# An antibody interface on the UPF0102 protein KDK51_09080

A loop phenylalanine is the most distinctive residue of this site on the bacterial UPF0102 protein KDK51_09080. Both chains of the starting antibody Fv gather around its ring, and the interface continues across a strand edge, a helix and the acidic C-terminal tail. All structures and binding effects described here are computed, not measured.

Target: MNALGKQAEQEACRYLKKQGYQILAQNWRHHFGEIDIIAQDAQELVFVEVKSLTNSQTFDPMDHITHKKINTLRKLAQSYTSNLVKDIDQRIDIILVYCDTLPWRIDHFKDAIE

Starting Fv: VH: QVQLQESGPGLVAPSQSLSITCTVSGFPLASYAMNWVRQPPGKGLEWLGMILTSGATFYNSALKSRLSISKDNSKSQVFLKMNSLHTDDTARYYCARISYMALKYWGQGTTVTVSS VL: DIVLTQSPASLSASVGETVTITCRASGNVRGLLAWYQQKQGKSPQLLVYYADNLVDGVPSRFSGSGSGTQYSLKINSLQPDDFGSYYCQHFRSNPTFGGGTKLEIK

The predicted pose of the binder on its target:
């Protein structure tokens, strides 16, 4: 992950904390992939994909996300939750971080993947 | 339950402005991008624009000069304004919420007729 | 804006047939494509998102497929309730709609 991508993840974590989320893990790895951020939003477990973008003047919310990545995120979320003692509601969110503005703009898409 | 309800003027004269309000409930407006879509009688769906959680707005390129979208998160309301109306702006106007990077939830729409 | 071209514009088919509606994009939409059904006088209903993910509650006889610039919605074993209009929409950029396909049952 390049320096810009790492900064974007840090900004996403800062944004989520400001919104009241508890950060549980960053860059959580499994043998078939990784999740950028795992957080808790009240009673809900939230798996977050972070995308850094450099053109805030165009709407491009899913640049570089693929059908394979979506399926991998679902499998990773299921793998994480299968190790938990209790049933907990979960969702997968996408956070877009626009690095071409000051301050950096965050667009948060809750429930981006079913 | 997610609900969206459009409220508009019904009948508007040409050259005037259109203002439509979408009132939402069952979710915090601050957390979701909102879209406006219209459908002229007997014709297809036309995307008009959106407002993102950041407040950033994007518009259909052909209509951009006439459109303005804003919102008031504390009132759970999204606003569409369209200027310089023509008779071919007659349509049913919908608001819709993004889920799954698609328009999962739609209002019932409100019909606006532009006629003298 | 990316232009979506649906074909056919209208289609007549019999109950029990399999039909396919296509959506061609003027640029790569990277699977960020949704399909909607709209019955007369009603709001559109989401059927498929991310090209091939079926919304909960949509009958399994509906399926989406495609990648890049070419996408399809397939309806197996057509039922009378499937009469209506179908639209594709992309989310790669400004999320424009296709022109629609009117499905009429013979």
């Amino acid at each position: 992950m390049n320096a810009l991508g790492k900064q974007a993840e840090q900004e996403a974590c800062r944004y989520l904390k400001k919104q009241g989320y508890q950060i549980l893990a960053q860059n959580w790895r499994h043998h078939f992939g990784e999740i950028d951020i795992i957080a808790q939003d009240a009673q809900e477990l939230v798996f977050v994909e972070v995308k850094s973008l450099t053109n805030s003047q165009t709407f491009d919310p899913m640049d570089h996300i693929t059908h394979k990545k979506i399926n991998t995120l679902r499998k990773l979320a299921q793998s994480y939750t299968s190790n938990l003692v209790k049933d907990i509601d979960q969702r997968i969110d996408i956070i877009l971080v626009y690095c071409d503005t000051l301050p950096w703009r965050i667009d948060h898409f809750k429930d981006a993947i079913e | 339950q997610v609900q969206l309800q459009e409220s508009g003027p019904g009948l508007v004269a040409p050259s005037q402005s259109l203002s439509i309000t979408c009132t939402v409930s069952g979710f915090p407006l601050a957390s979701y991008a909102m879209n406006w879509v219209r459908q002229p009688p007997g014709k297809g769906l036309e995307w008009l624009g959106m407002i993102l959680t950041s407040g950033a707005t994007f518009y259909n390129s052909a209509l951009k000069s006439r459109l303005s979208i804003s919102k008031d998160n504390s009132k759970s309301q999204v606003f569409l304004k369209m200027n310089s109306l023509h008779t071919d702006d007659t349509a049913r106007y919908y608001c819709a919420r993004i889920s799954y990077m698609a328009l999962k939830y739609w209002g019932q729409g409100t019909t606006v007729t532009v006629s003298s | 804006d990316i232009v979506l071209t649906q074909s056919p514009a209208s289609l007549s088919a019999s109950v029990g047939e399999t039909v396919t509606i296509t959506c061609r994009a003027s640029g790569n939409v990277r699977g960020l494509l949704a399909w909607y059904q709209q019955k007369q006088g009603k709001s559109p209903q989401l059927l498929v998102y991310y090209a091939d993910n079926l919304v909960d509650g949509v009958p399994s006889r509906f399926s989406g497929s495609g990648s890049g610039t070419q996408y399809s919605l397939k309806i197996n074993s057509l039922q009378p309730d499937d009469f209506g209009s179908y639209y594709c929409q992309h989310f790669r950029s400004n999320p424009t709609f296709g022109g629609g396909t009117k499905l009429e049952i013979k």

Numbering is sequential along each chain, with no antibody scheme applied. Binder residues are marked heavy-chain or light-chain, and all others are the target's. Each mutant is built on, and compared with, the best design so far, called the baseline.

## Heavy-chain loops and the C-terminal segment

Heavy-chain Y100A, in CDR-H3, gives a predicted gain and becomes the baseline. Alanine keeps both the backbone hydrogen bond to Asp111 and the contact with Glu114. Around Glu114, heavy-chain Ser99 adds a hydrogen bond and heavy-chain Lys104 a salt bridge, while light-chain Tyr49 loses its hydrogen bond and the like-charged light-chain Asp56 is no longer close. Removing the ring may let the tail find better partners.

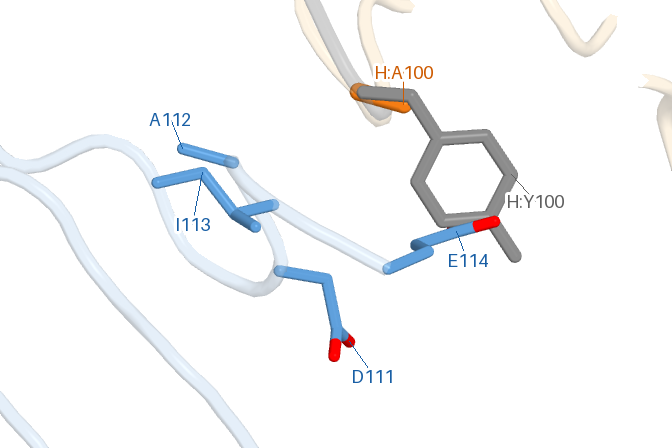
Heavy-chain Y100A beside Asp111 and Glu114, with the old side chain gray, the new one orange and target residues blue. Here and below, any dashes link polar atoms that lie close in one sampled model; the text goes by what most predictions agree on, which may be fewer bonds.

Heavy-chain A33W+S54T is predicted to be severely damaging. In the baseline, heavy-chain Ala33 grazes Phe109 and heavy-chain Ser54 hydrogen-bonds to Asp107. The mutant cannot be placed reliably, so crowding by the added bulk is only a conjecture.

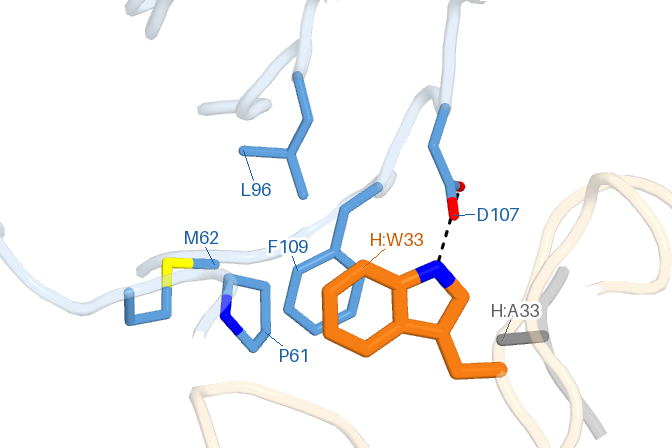
Heavy-chain A33W near Asp107 and Phe109.

A large predicted loss follows heavy-chain L52G. This CDR-H2 leucine lies against Phe59, Asp107 and Phe109, whereas glycine merely brushes Asp107. The swap probably leaves a hollow between the target's two aromatic rings.

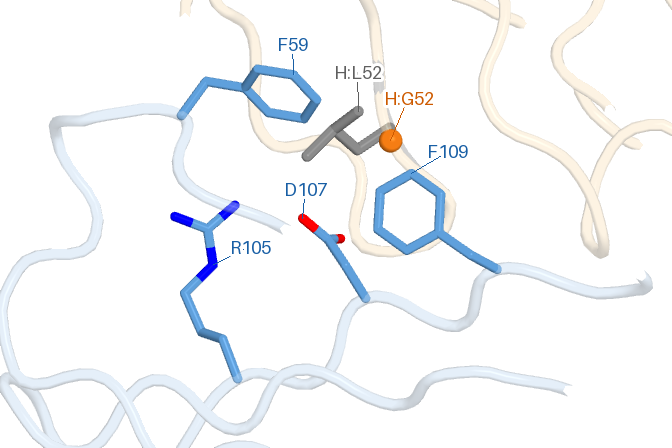
Heavy-chain L52G among Phe59, Asp107 and Phe109.

Heavy-chain S31G+Y32S+L52F with light-chain N94R also brings a large predicted loss. The first two swaps remove side chains that meet Lys110, the third enlarges the leucine just discussed, and the last places a charge near Phe59. No dependable complex emerges, and the effects cannot be separated.

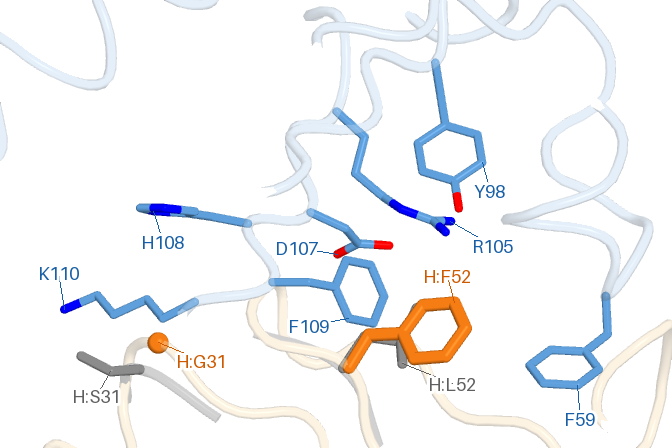
Heavy-chain L52F and S31G with Phe59, Phe109 and Lys110.

## The helical flank and the Phe59 loop

Light-chain N53D, in CDR-L2, is predicted to be tolerated, with little change, and is not kept. A hydrogen bond to Arg74 in the helix becomes a salt bridge. The cost of stripping water from the carboxylate may cancel the extra attraction.

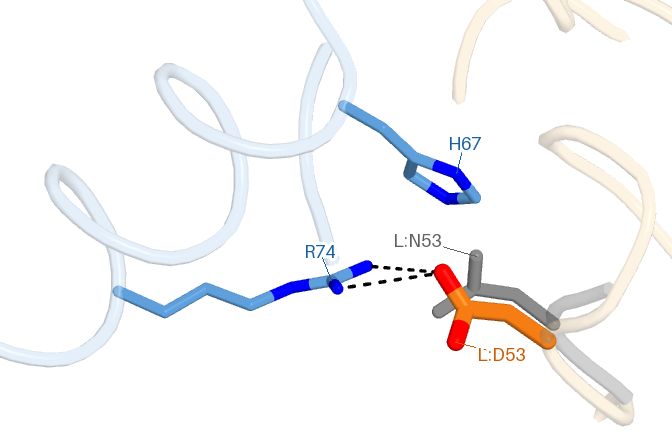
Light-chain N53D near His67 and Arg74.

Heavy-chain T53E+S54T with light-chain L32T+Y50V is predicted to be highly damaging, and its binding geometry is uncertain. The original heavy-chain pair hydrogen-bonds to Asp107 and the His108 backbone. The light-chain pair covers Met62, with the tyrosine also reaching Ile70, Ala112 and Ile113. Smaller side chains would plausibly uncover this hydrophobic patch, although either flank could be responsible.

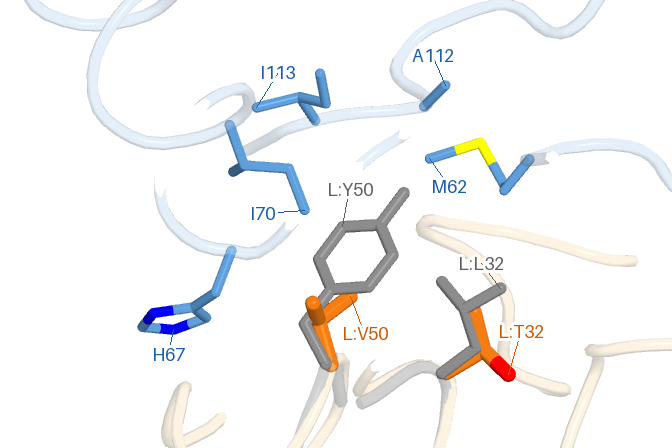
Light-chain Y50V and L32T, overlaid on the earlier design's pose, near Met62 and Ile70.

Heavy-chain F58Y with light-chain L32N yields a predicted gain, and both swaps are retained. The CDR-H2 ring still rests against Thr58 and Phe59, and the tyrosine adds hydrogen bonds to Arg105 and the Ser56 backbone. The asparagine preserves the Met62 contact. The new hydroxyl is an attractive explanation, but it is not tested alone.

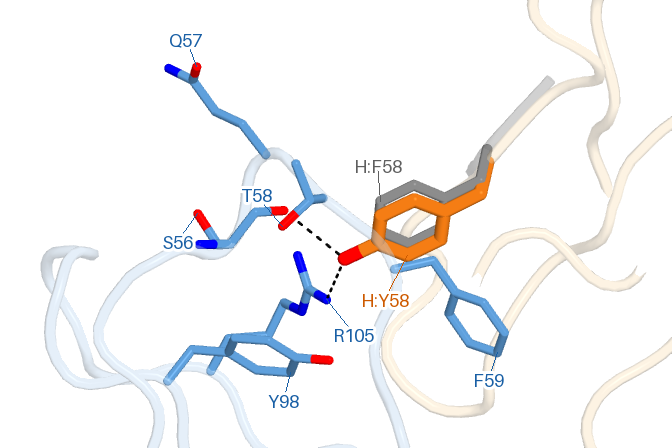
Heavy-chain F58Y with Ser56, Thr58, Phe59 and Arg105.

For heavy-chain Y58D with light-chain S93N, the predicted loss is large. Aspartate lacks the ring and reach with which tyrosine spans the loop and Arg105, while the replaced serine only skims Phe59. Losing the tyrosine seems the likelier cause, though no trustworthy arrangement is found.

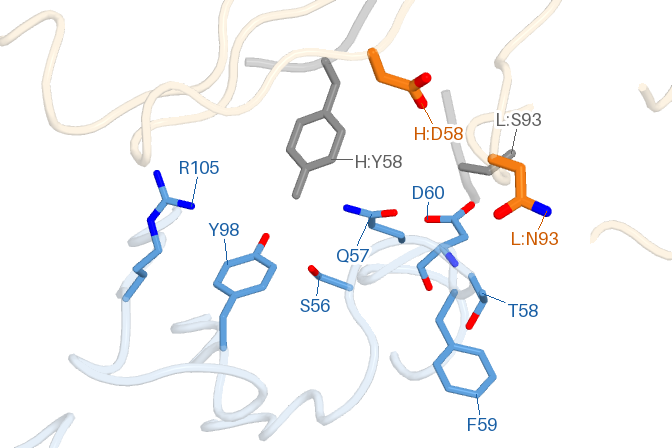
Heavy-chain Y58D and light-chain S93N near Thr58, Phe59 and Arg105.

## The tail and the edges of the site

Heavy-chain S31D with light-chain G31S is predicted to be advantageous and forms the next baseline. In CDR-H1, a hydrogen bond to Lys110 becomes a salt bridge, and the new light-chain serine lightly touches His67. Light-chain Tyr50 gives up its contacts with Ala112 and Ile113. Charge pairing may outweigh that cost, but neither swap is isolated.

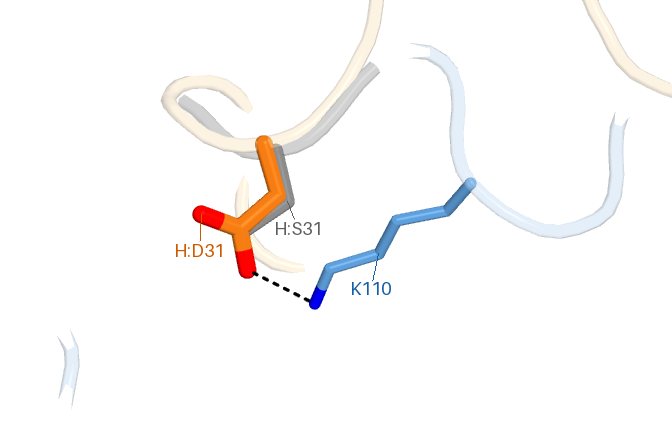
Heavy-chain S31D beside Lys110.

Heavy-chain Y32D+A100S produces a large predicted loss. The serine keeps the alanine's contacts and adds a hydrogen bond to Glu114, but the aspartate scarcely reaches Lys110, against which the tyrosine rested. Lost ring contact, or excess negative charge near the acidic tail, could account for the result.

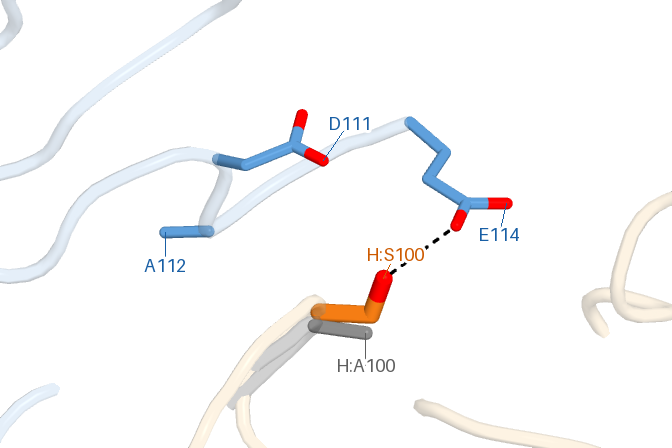
Heavy-chain A100S with Asp111 and Glu114.

Heavy-chain S99T with light-chain D56N+F91M+S93F delivers a predicted gain, and all four swaps carry forward. In CDR-L3, glancing contacts become closer ones: methionine settles against Phe59, and phenylalanine lies along Asp60 while making a backbone-to-backbone hydrogen bond with Phe59. The asparagine removes a negative charge that is again close to Glu114, and the threonine remains peripheral. Better loop coverage and reduced repulsion may both contribute.

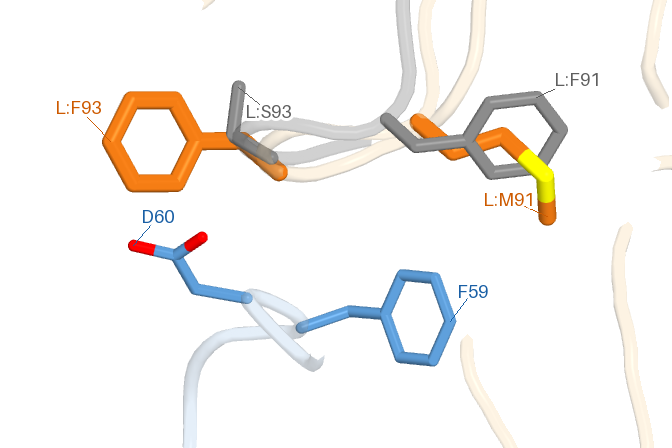
Light-chain S93F and F91M beside Phe59 and Asp60.

## The strand edge and Arg105

Heavy-chain M50W+T53N+S54Y with light-chain N53Y is predicted to be strongly damaging. Tryptophan extends the Phe59 contact to Pro61, asparagine keeps the His108 backbone bond, and the light-chain tyrosine spreads along the helix. However, heavy-chain Tyr54 trades the serine's Asp107 hydrogen bonds for one to the Ile106 backbone, and heavy-chain Ala56 and Tyr58 both release Arg105. The added surface apparently cannot replace this polar network.

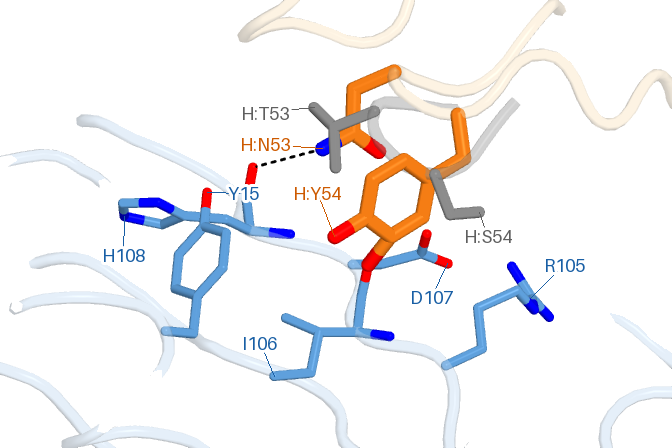
Heavy-chain S54Y and T53N along Arg105, Ile106, Asp107 and His108.

Heavy-chain Y58H+T99I gives a predicted loss. Histidine retains Phe59 but drops the contacts with Ser56, Thr58 and Arg105, perhaps because it is shorter. Isoleucine sits closer to Asp111 and Glu114 than threonine does, yet offers these acids no polar partner.

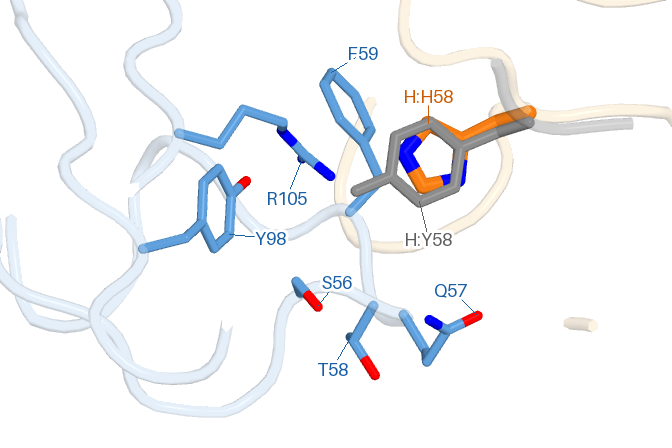
Heavy-chain Y58H near Ser56, Phe59 and Arg105.

With heavy-chain S54F+Y58N, the predicted loss is large and the Fv has no reliable placement. The swaps remove the hydroxyl serving Asp107 and the tyrosine linking the Phe59 loop to Arg105, so CDR-H2 probably loses both supports.

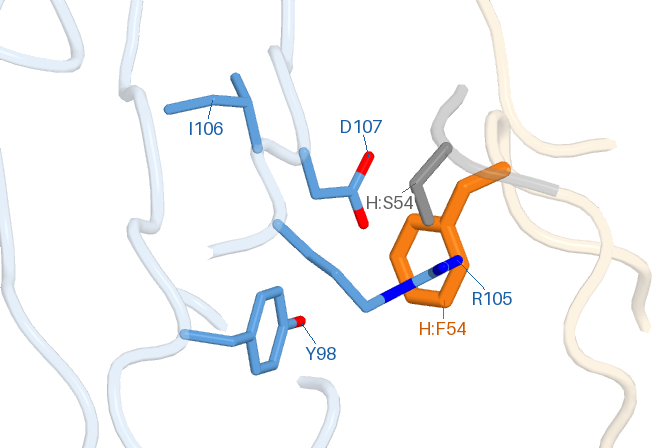
Heavy-chain S54F near Arg105 and Asp107.

Heavy-chain T53S+A56V+Y58K with light-chain N53I is likewise predicted to be very damaging. Serine loses the His108 backbone bond, lysine only skirts the loop that tyrosine held, and isoleucine exchanges the Arg74 hydrogen bond for contact with Ile70. Valine maintains the Arg105 contact, but heavy-chain Leu52 parts from Phe59, suggesting a wider loosening of CDR-H2.

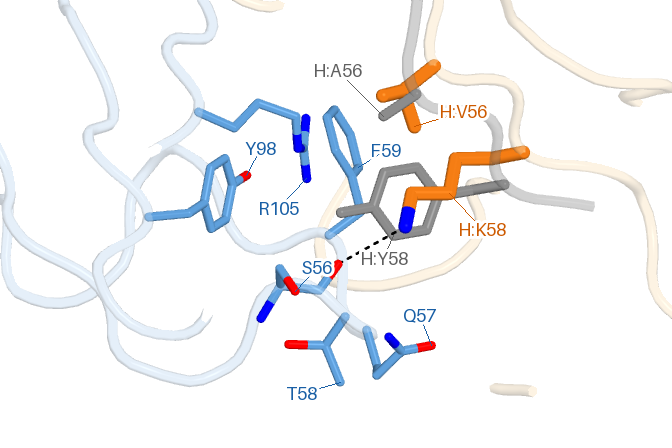
Heavy-chain Y58K and A56V near Thr58, Phe59 and Arg105.

## Around Glu114, Phe109 and Met62

Heavy-chain A100Y with light-chain N32L+N56D+F93S, which restores four starting residues, incurs a predicted loss. Tyrosine makes the same contacts as alanine, but Glu114 loses its salt bridge to heavy-chain Lys104 and again faces a like charge. Leucine leaves Met62, and serine lacks the backbone bond to Phe59. This agrees with the earlier gains without apportioning them.

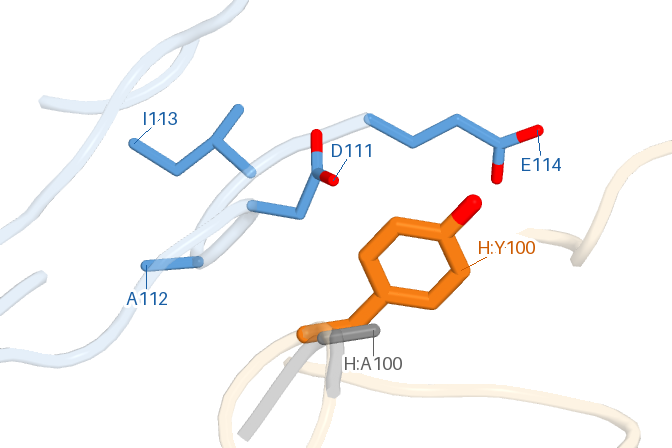
Heavy-chain A100Y beside Asp111 and Glu114.

Heavy-chain A33Y alone causes a large predicted loss. Where alanine hardly meets Phe109, tyrosine presses against both Phe59 and Phe109. New hydrogen bonds form nearby, but other binder residues lose contact with Arg105, Ala112 and Met62. The ring may wedge the surfaces apart, which would also fit the earlier tryptophan mutant.

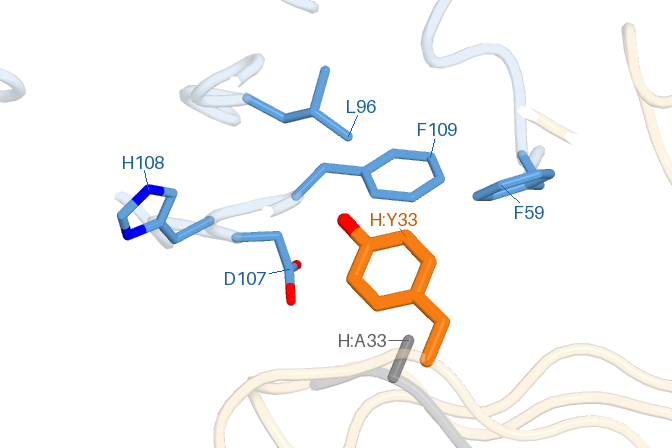
Heavy-chain A33Y with Phe59 and Phe109.

Light-chain N32K, in CDR-L1, is predicted to be damaging. Lysine keeps the asparagine's Met62 contact and adds a hydrogen bond to that residue's backbone, so the contacts do not explain the loss.

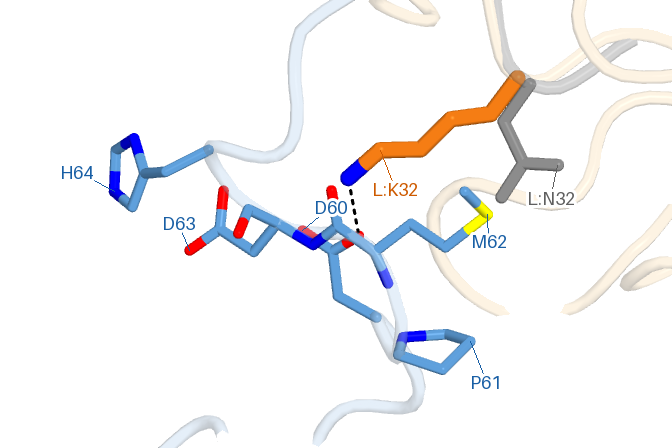
Light-chain N32K near Met62 and Asp63.

## The complete interface

The best design carries heavy-chain S31D+F58Y+S99T+Y100A and light-chain G31S+L32N+D56N+F91M+S93F. It shows a large predicted gain over the start, and its interface is modelled with confidence.

Final Fv: VH: QVQLQESGPGLVAPSQSLSITCTVSGFPLADYAMNWVRQPPGKGLEWLGMILTSGATYYNSALKSRLSISKDNSKSQVFLKMNSLHTDDTARYYCARITAMALKYWGQGTTVTVSS VL: DIVLTQSPASLSASVGETVTITCRASGNVRSNLAWYQQKQGKSPQLLVYYADNLVNGVPSRFSGSGSGTQYSLKINSLQPDDFGSYYCQHMRFNPTFGGGTKLEIK

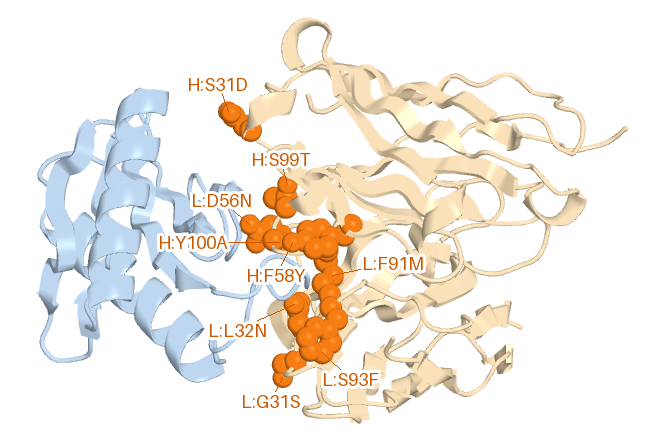
The final complex, with the target pale blue, the binder pale orange and side chains differing from the start as orange spheres.

The predictions favor a closely fitted hydrophobic center over Phe59, Phe109 and Met62. Single swaps support leucine over glycine at heavy-chain 52 and a small residue at heavy-chain 33. Heavy-chain Met50 and Met101 and light-chain Tyr50 complete this surface, joined by light-chain Met91 and Phe93, whose benefit appears only in combination.

Along the strand edge, the favored pattern is small hydroxyl-bearing residues at heavy-chain 53 and 54, with tyrosine at heavy-chain 58 bridging the loop and Arg105, although this evidence comes from combined swaps. At the tail, the models favor aspartate and tyrosine at heavy-chain 31 and 32 for Lys110, alanine rather than tyrosine at heavy-chain 100, and heavy-chain Lys104 opposite Glu114. Arg74 accepts either asparagine or aspartate at light-chain 53.

The predictions argue against large rings at heavy-chain 33, lysine at light-chain 32 and, less directly, bulk at heavy-chain 54 and negative charge beside Glu114. Above all, they favor preserving the fit around Phe59 and the strand edge over adding contacts that disturb it.